The target was a protein containing the N-terminal domain of a type I restriction enzyme R protein, from Bacillota: MLFRNLANQNVNVPFIIKLLKQLRLPVTTSEFDIQYEIKRILDQNNVEYEKEKVLAPRNRVDFFIYTGDNTGIIIEVKKGKPNRNLVIDQLERYAQFESVLAVILVCDNRVKVPEKINGKTCVSIGLNRLWGVSL

The starting binder was a nanobody, numbered here sequentially rather than by an antibody scheme: QVQLVESGGGLVQAGGSLRLSCTASGYIKSINVMAWYRQAPGKERELVAAITARGKTNYADSVKGRFTISRDNTKNTVSLQMDSLKPEDTAVYYCNAIIWNYITPDTNNFWGQGTQVTVSS

Computed backbone of the complex, before any changes:
Amino acid sequence: MLFRNLANQNVNVPFIIKLLKQLRLPVTTSEFDIQYEIKRILDQNNVEYEKEKVLAPRNRVDFFIYTGDNTGIIIEVKKGKPNRNLVIDQLERYAQFESVLAVILVCDNRVKVPEKINGKTCVSIGLNRLWGVSL
Amino acid sequence: QVQLVESGGGLVQAGGSLRLSCTASGYIKSINVMAWYRQAPGKERELVAAITARGKTNYADSVKGRFTISRDNTKNTVSLQMDSLKPEDTAVYYCNAIIWNYITPDTNNFWGQGTQVTVSS
């Protein structure tokens, strides 16, 4: 019996986005439960991550997905419609860390973000739009 | 630009041991999973062992307890200690790694050229 090919999972931004786009959550879902469902889908796919990782004082990320021993892709979850300028300021702070290679923002409705922040890939996902997308 | 170079293959009697080594070189920002695959004649390439950057390991059932994968992140090296070798372990062994670099910010899948392991009975 062939066991699952763990080494062919490219832990990269397109792969993580593919996993996140499988989420189907009611609008009433709390931020805590959104994070729980993200945890579940990462665990089901054997993705190595740390939840609520502290990069520095006042710099805790919701998810830090390991791309290497000291590097990763972060996921930040925001419930509702956050202030765009404040969100971008937060993502810019995270993008300054050498350990952060890319940034993913997850909101109820997509918040427009730059394609790059400090030279690092930045992507935004709106959870409510996923109901219109087949698997 | 990025290369994986294997060493340590050869001929060994059943019950013997070999240690394979693979070093990644070139422009590398980070290395995620490193792994060993093998392919015997007439068979599909199969995963033998994998190790994440944080040290989590996974093994094929056929090698559990006999093979040990390890890595040295300071040298970008992955090794496979193969003990209690059987004729069924005869194959070409390939190093594999998922590597991130600044030129292409997405991770890429890289392969070595392979090293022959032959276990005689």

The site on the target comprised a helical stretch at Leu6 to Asn8 with its flanking loops, strands carrying Tyr66, Thr67, Gly68 and Thr71, and loop residues including Glu48, Asp69 and Leu101. All structures and binding changes were computed, and none was confirmed by measurement.

The first candidate combined K29W, R54V and W100Y, and brought a loss of predicted affinity. In CDR1, Lys29 had rested on target Leu101; in CDR2, Arg54 had met target Glu48, Tyr66 and Asp69; and in CDR3, Trp100 had covered target Thr67, Ile73 and Leu101. No reliable pose emerged, and with all three loops altered, no single substitution could be blamed.

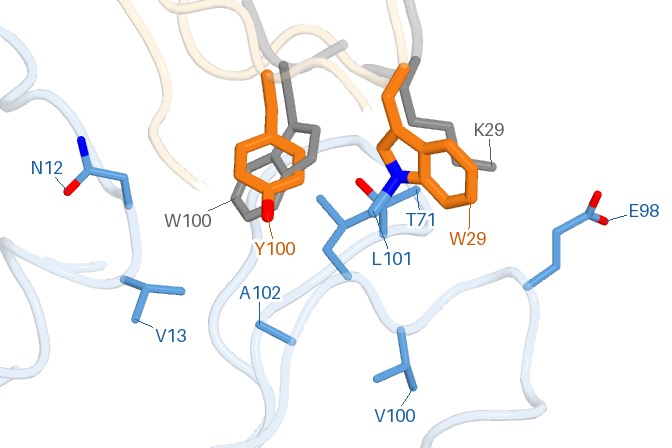
W100Y and K29W near target Thr71 and Leu101, with old side chains gray, new ones orange and target residues blue. These views use one predicted model apiece and draw its polar contacts as dashes; the text goes by what most predictions agree on, which may be fewer bonds.

Following P105Q in CDR3, the target was predicted to be bound far better. Pro105 had grazed target Lys116 and Thr121, and glutamine added only light touches on Leu101, Gly119 and Lys120, while framework Tyr37 lost its hydrogen bond to target Asn8. These contacts hardly explained the gain, though removing proline may have let the loop settle differently. This became the baseline.

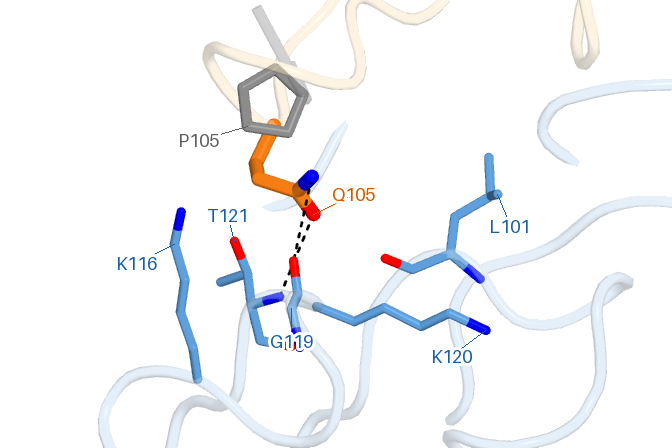
P105Q beside target Leu101, Lys116 and Gly119 to Thr121.

I31A in CDR1 likely made a far poorer binder. Ile31 had only brushed target Thr67 and Gly68, yet the alanine variant could not be placed with confidence. The isoleucine may have mattered more for the loop's shape than for direct contact.

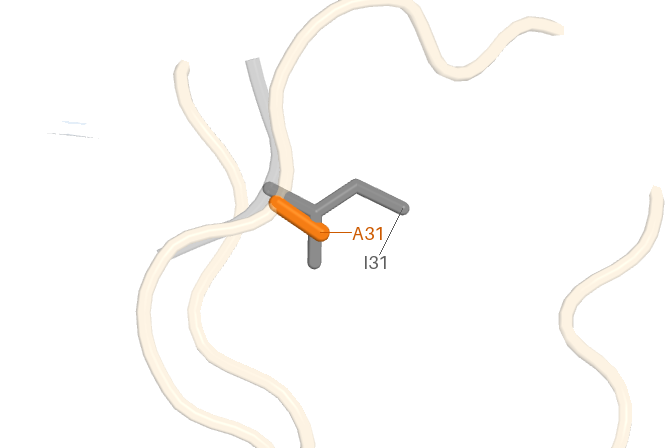
I31A, with no target residue close enough to be drawn.

With D106P in CDR3, binding was probably compromised. Asp106 had hydrogen-bonded to target Asn12 and lain against it, whereas proline, with no polar side chain, scarcely reached it. Binder Thr107 gained a hydrogen bond to target Asn10, but binder Ser30 lost its bond to target Thr71.

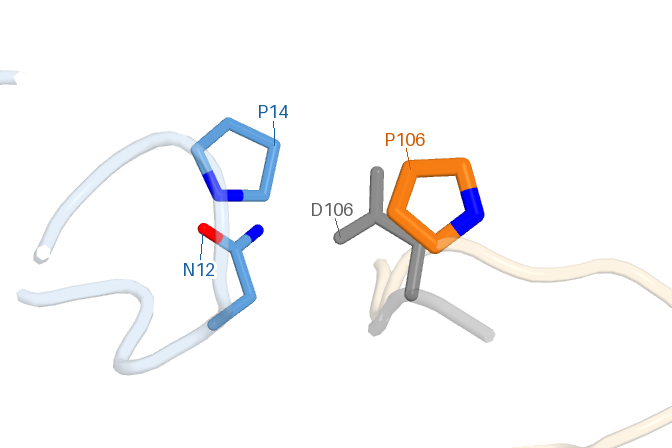
D106P beside target Asn12 and Pro14.

Versus the baseline, the candidate carrying A53N and R54F in CDR2 was predicted to be much the weaker binder. Ala53 had sat against target Gly68, while Arg54 had contacted target Glu48 and Tyr66 and hydrogen-bonded to Glu48 and the Asp69 backbone. No convincing pose was found. Asparagine may have crowded the glycine, or the rigid phenyl ring may have fitted poorly.

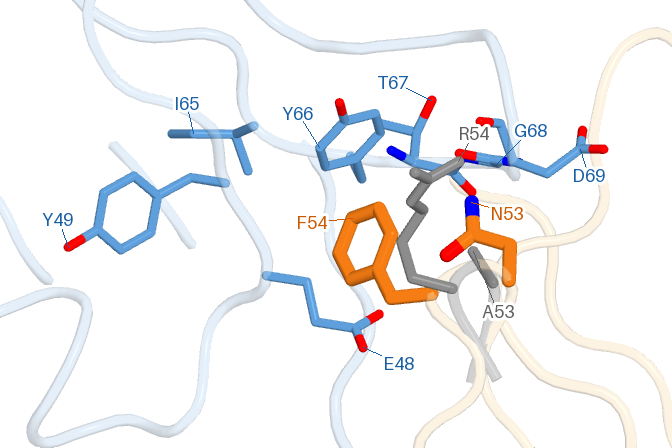
A53N and R54F, overlaid on the baseline pose, near target Glu48 and Tyr66 to Asp69.

The I31P mutant was expected to bind far less avidly than the baseline. Isoleucine's faint contact with target Thr67 and Gly68 gave way to an unresolved pose. Proline restricts the backbone and removes its amide hydrogen, but since alanine had also fared badly, loss of the isoleucine itself was the simpler inference.

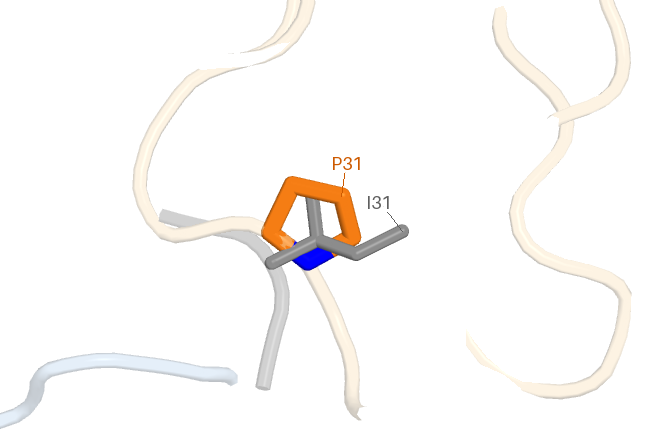
I31P, overlaid on the baseline pose, with no target residue close enough to be drawn.

R54L with Y59H, both in CDR2, gave a gain in predicted affinity. Leucine kept the packing against target Glu48 and Tyr66 but gave up the hydrogen bonds to Glu48 and Asp69, suggesting that an aliphatic chain could serve without arginine's charge. His59 skimmed target Phe3 just as tyrosine had, and binder Thr107 gained a hydrogen bond to target Asn10. The substitutions were not separated, and both passed into the baseline.

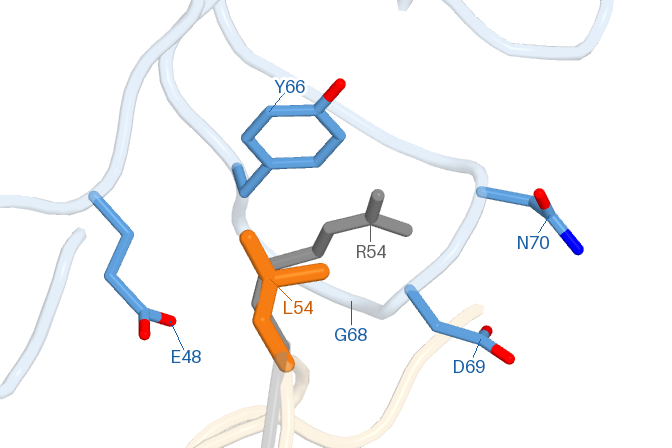
R54L among target Glu48, Tyr66, Gly68 and Asp69.

After I98R and D106Y in CDR3, the target was predicted to be bound far worse. Ile98 had leaned on target Asn10, and Asp106 had hydrogen-bonded to target Asn12. The model gave no dependable pose. A long cation and a bulky ring may both have been awkward against this run of asparagines.

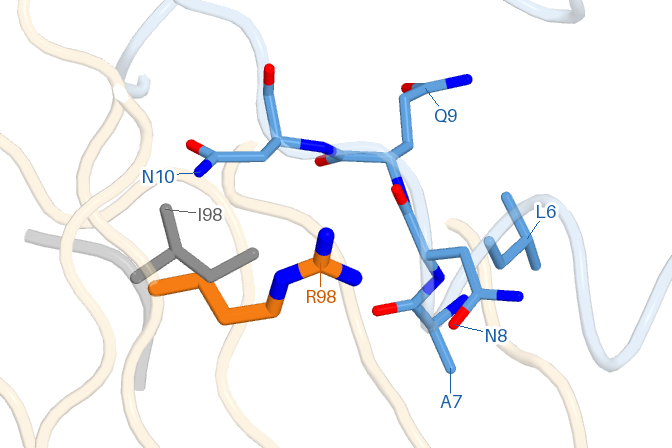
I98R, overlaid on the baseline pose, beside target Leu6 to Asn10.

N32S in CDR1 with T52N in CDR2 likely produced a much poorer binder. Asn32 had contacted target Val11 and Thr67, hydrogen-bonding to the Thr67 backbone through both main chain and side chain. Thr52 had touched target Leu6 and hydrogen-bonded to Glu48. Both replacements were polar, yet no pose held up, hinting that side-chain reach mattered at one position or both.

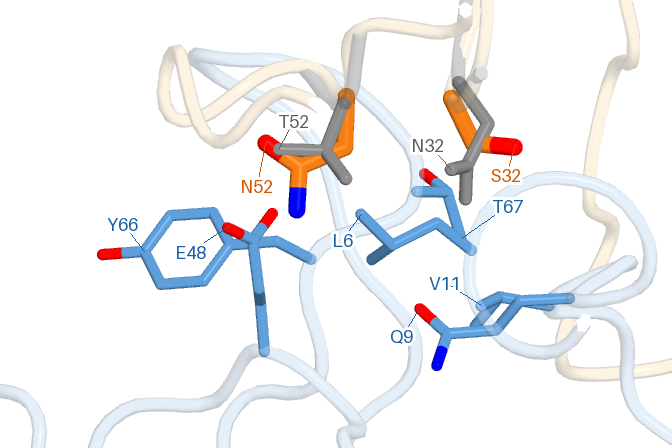
N32S and T52N, overlaid on the baseline pose, near target Leu6, Val11, Glu48 and Thr67.

With N58F in CDR2, binding was probably severely impaired. Asn58 had lain against target Phe3 and Leu6 and hydrogen-bonded to the backbone of Leu2. Phenylalanine might seem suited to such hydrophobic neighbors, but it yielded no credible pose, perhaps because it was too large and could not make that bond.

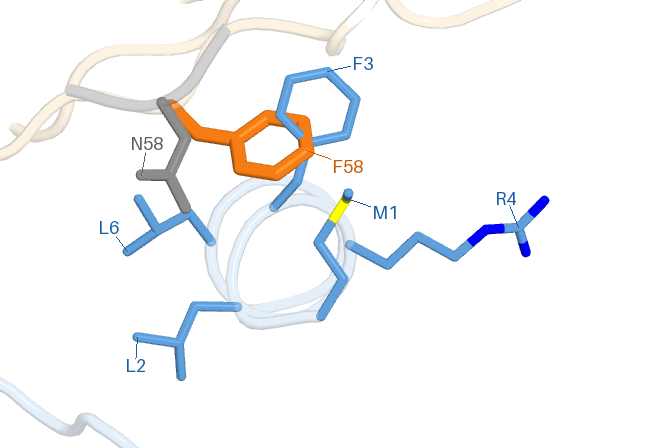
N58F, overlaid on the baseline pose, near target Leu2, Phe3 and Leu6.

D106P was then retried, and against the updated baseline it was probably the weaker binder. Proline only grazed target Asn10 and Asn12, where aspartate had hydrogen-bonded to Asn12. The repeated loss supported a real role for that polar contact.

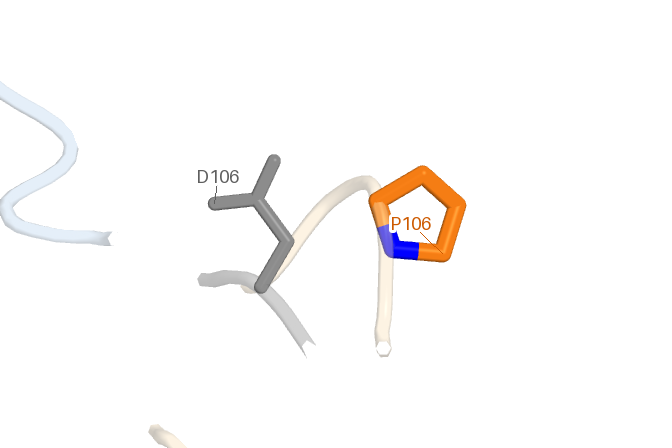
D106P, with the earlier binder overlaid on the variant's pose and no target residue close enough to be drawn.

The mutant carrying S30P in CDR1 and A50L in CDR2 was expected to bind far less avidly. Ser30 had hydrogen-bonded to target Thr67 and Thr71, and Ala50 had rested on target Ala7. No trustworthy pose resulted. Proline removed the serine hydroxyl and leucine added bulk, but this candidate alone could not distinguish their effects.

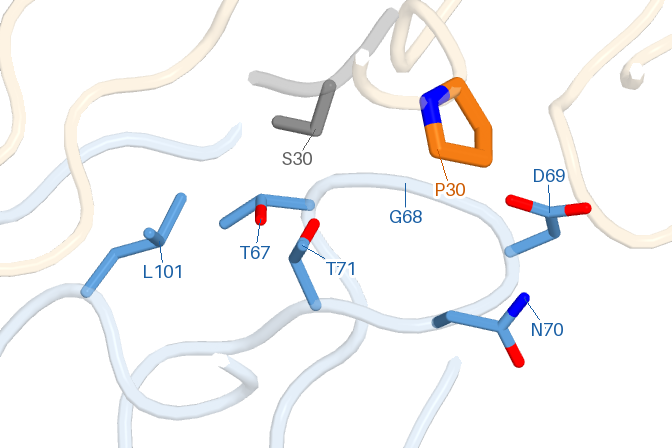
S30P, overlaid on the baseline pose, beside target Thr67 to Thr71.

T57I in CDR2 caused a large loss of predicted affinity. Thr57 had made only glancing contact with target Leu6, and the isoleucine variant had no well-defined pose. So slight a contact did not explain the result.

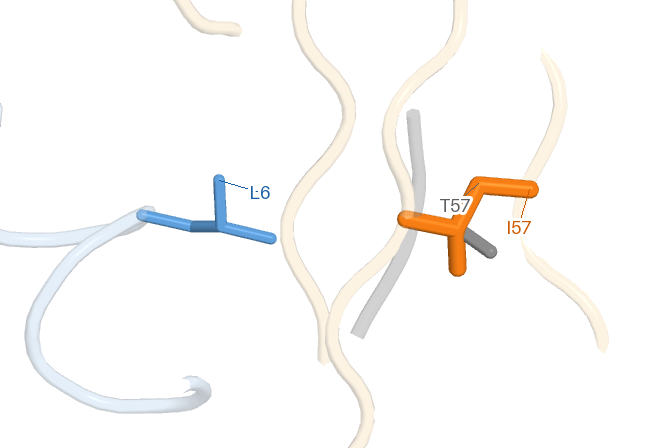
T57I, overlaid on the baseline pose, near target Leu6.

Following A50L alone, the target was predicted to be bound about as well as before. Leucine extended alanine's contact with target Ala7 to Phe3 and Leu6, while binder Asn58 lost its packing on Leu6, apparently an even trade. The baseline was unchanged, but this pointed to S30P as the damaging member of the earlier pair.

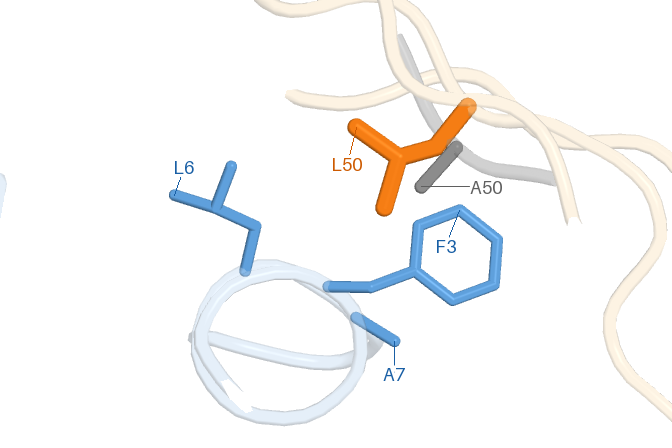
A50L against target Phe3, Leu6 and Ala7.

S30M, N58G and N109W, one in each CDR, likely made a far poorer binder. They removed the Ser30 hydroxyl from target Thr67 and Thr71 and the Asn58 side chain from target Leu2, Phe3 and Leu6, and put a large ring where Asn109 had brushed target Asn10. The pose was left undetermined. The loss fitted earlier results at positions 30 and 58 without isolating either.

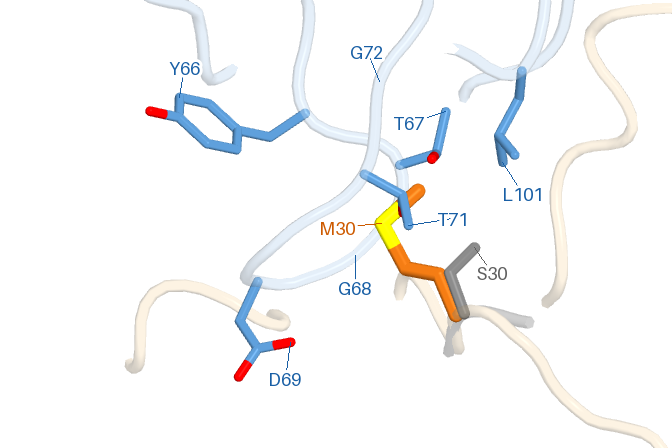
S30M, overlaid on the baseline pose, near target Thr67, Thr71 and Leu101.

With A50L and L54I in CDR2 and T107P in CDR3, binding was probably improved. Leu50 now lay on target Leu6 rather than Ala7, and Ile54 kept the contacts with target Glu48 and Tyr66. Pro107 exchanged threonine's hydrogen bonds to target Asn10 and Asn12 for packing on Asn10 and Val11.

CDR1 shifted as well. Binder Ser30 met target Gly68 and the Ile31 backbone hydrogen-bonded to target Asp69, while Ser30 lost its bond to target Thr67, and Asn32 lost its main-chain bond to Thr67 and its contact with Val11. Since A50L alone had been neutral, the gain presumably needed at least one of the other substitutions. All three entered the baseline.

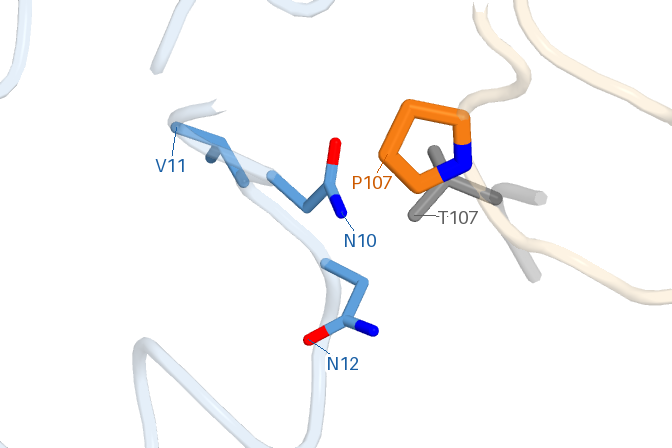
T107P beside target Asn10, Val11 and Asn12.

Versus that baseline, the I31H variant was probably a much weaker binder. Ile31 had bonded to target Asp69 through its main chain, which histidine could in principle also do, yet no secure pose was obtained. As with alanine and proline, this suggested that the isoleucine side chain held CDR1 in shape.

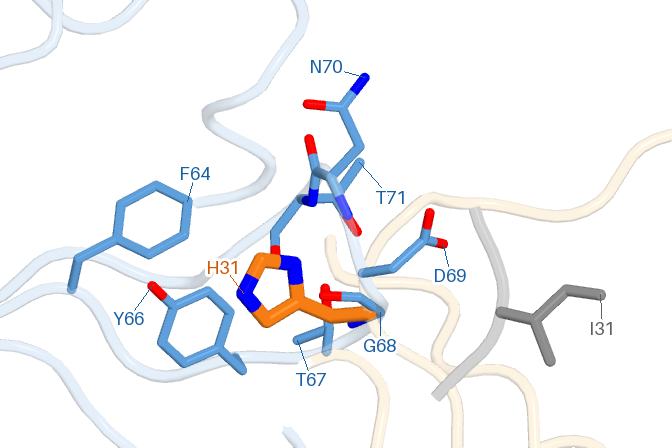
I31H, overlaid on the baseline pose, near target Phe64 and Tyr66 to Thr71.

The best design therefore carried A50L, R54I, Y59H, P105Q and T107P. It was predicted to bind far better than the starting nanobody, with moderate confidence in the modelled interface: QVQLVESGGGLVQAGGSLRLSCTASGYIKSINVMAWYRQAPGKERELVALITAIGKTNHADSVKGRFTISRDNTKNTVSLQMDSLKPEDTAVYYCNAIIWNYITQDPNNFWGQGTQVTVSS

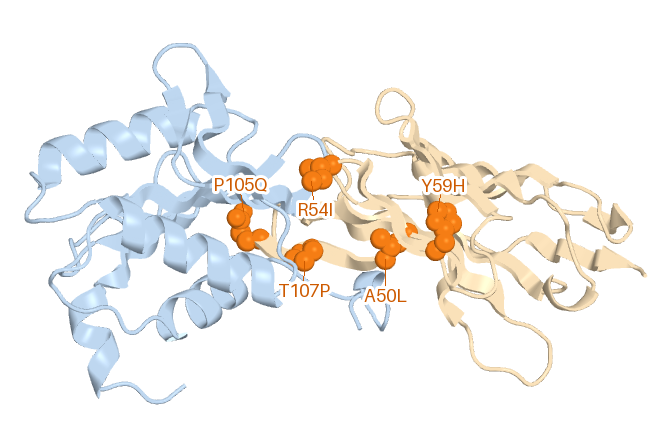
The final complex, with the target pale blue, the binder pale orange and side chains that differ from the start as orange spheres.

Against target Thr67 to Thr71, the predictions favored a CDR1 with a small hydroxyl at 30, isoleucine at 31 and asparagine at 32. In CDR2 they favored Thr52 bonding to target Glu48, a small residue at 53 against Gly68, and a branched aliphatic chain at 54 on Glu48 and Tyr66, although those positions were only changed in combinations. Thr57 and Asn58 were best retained near target Phe3 and Leu6, while position 50 accepted alanine or leucine.

In CDR3, the preferred arrangement had Trp100 on target Asn12, Thr67 and Leu101, glutamine rather than proline at 105, and Asp106 hydrogen-bonded to target Asn12, with proline accommodated at 107 against Asn10 and Val11. The predictions argued against replacing Ile31, putting proline at 30 or 106, or adding hydrophobic bulk at 57 or 58.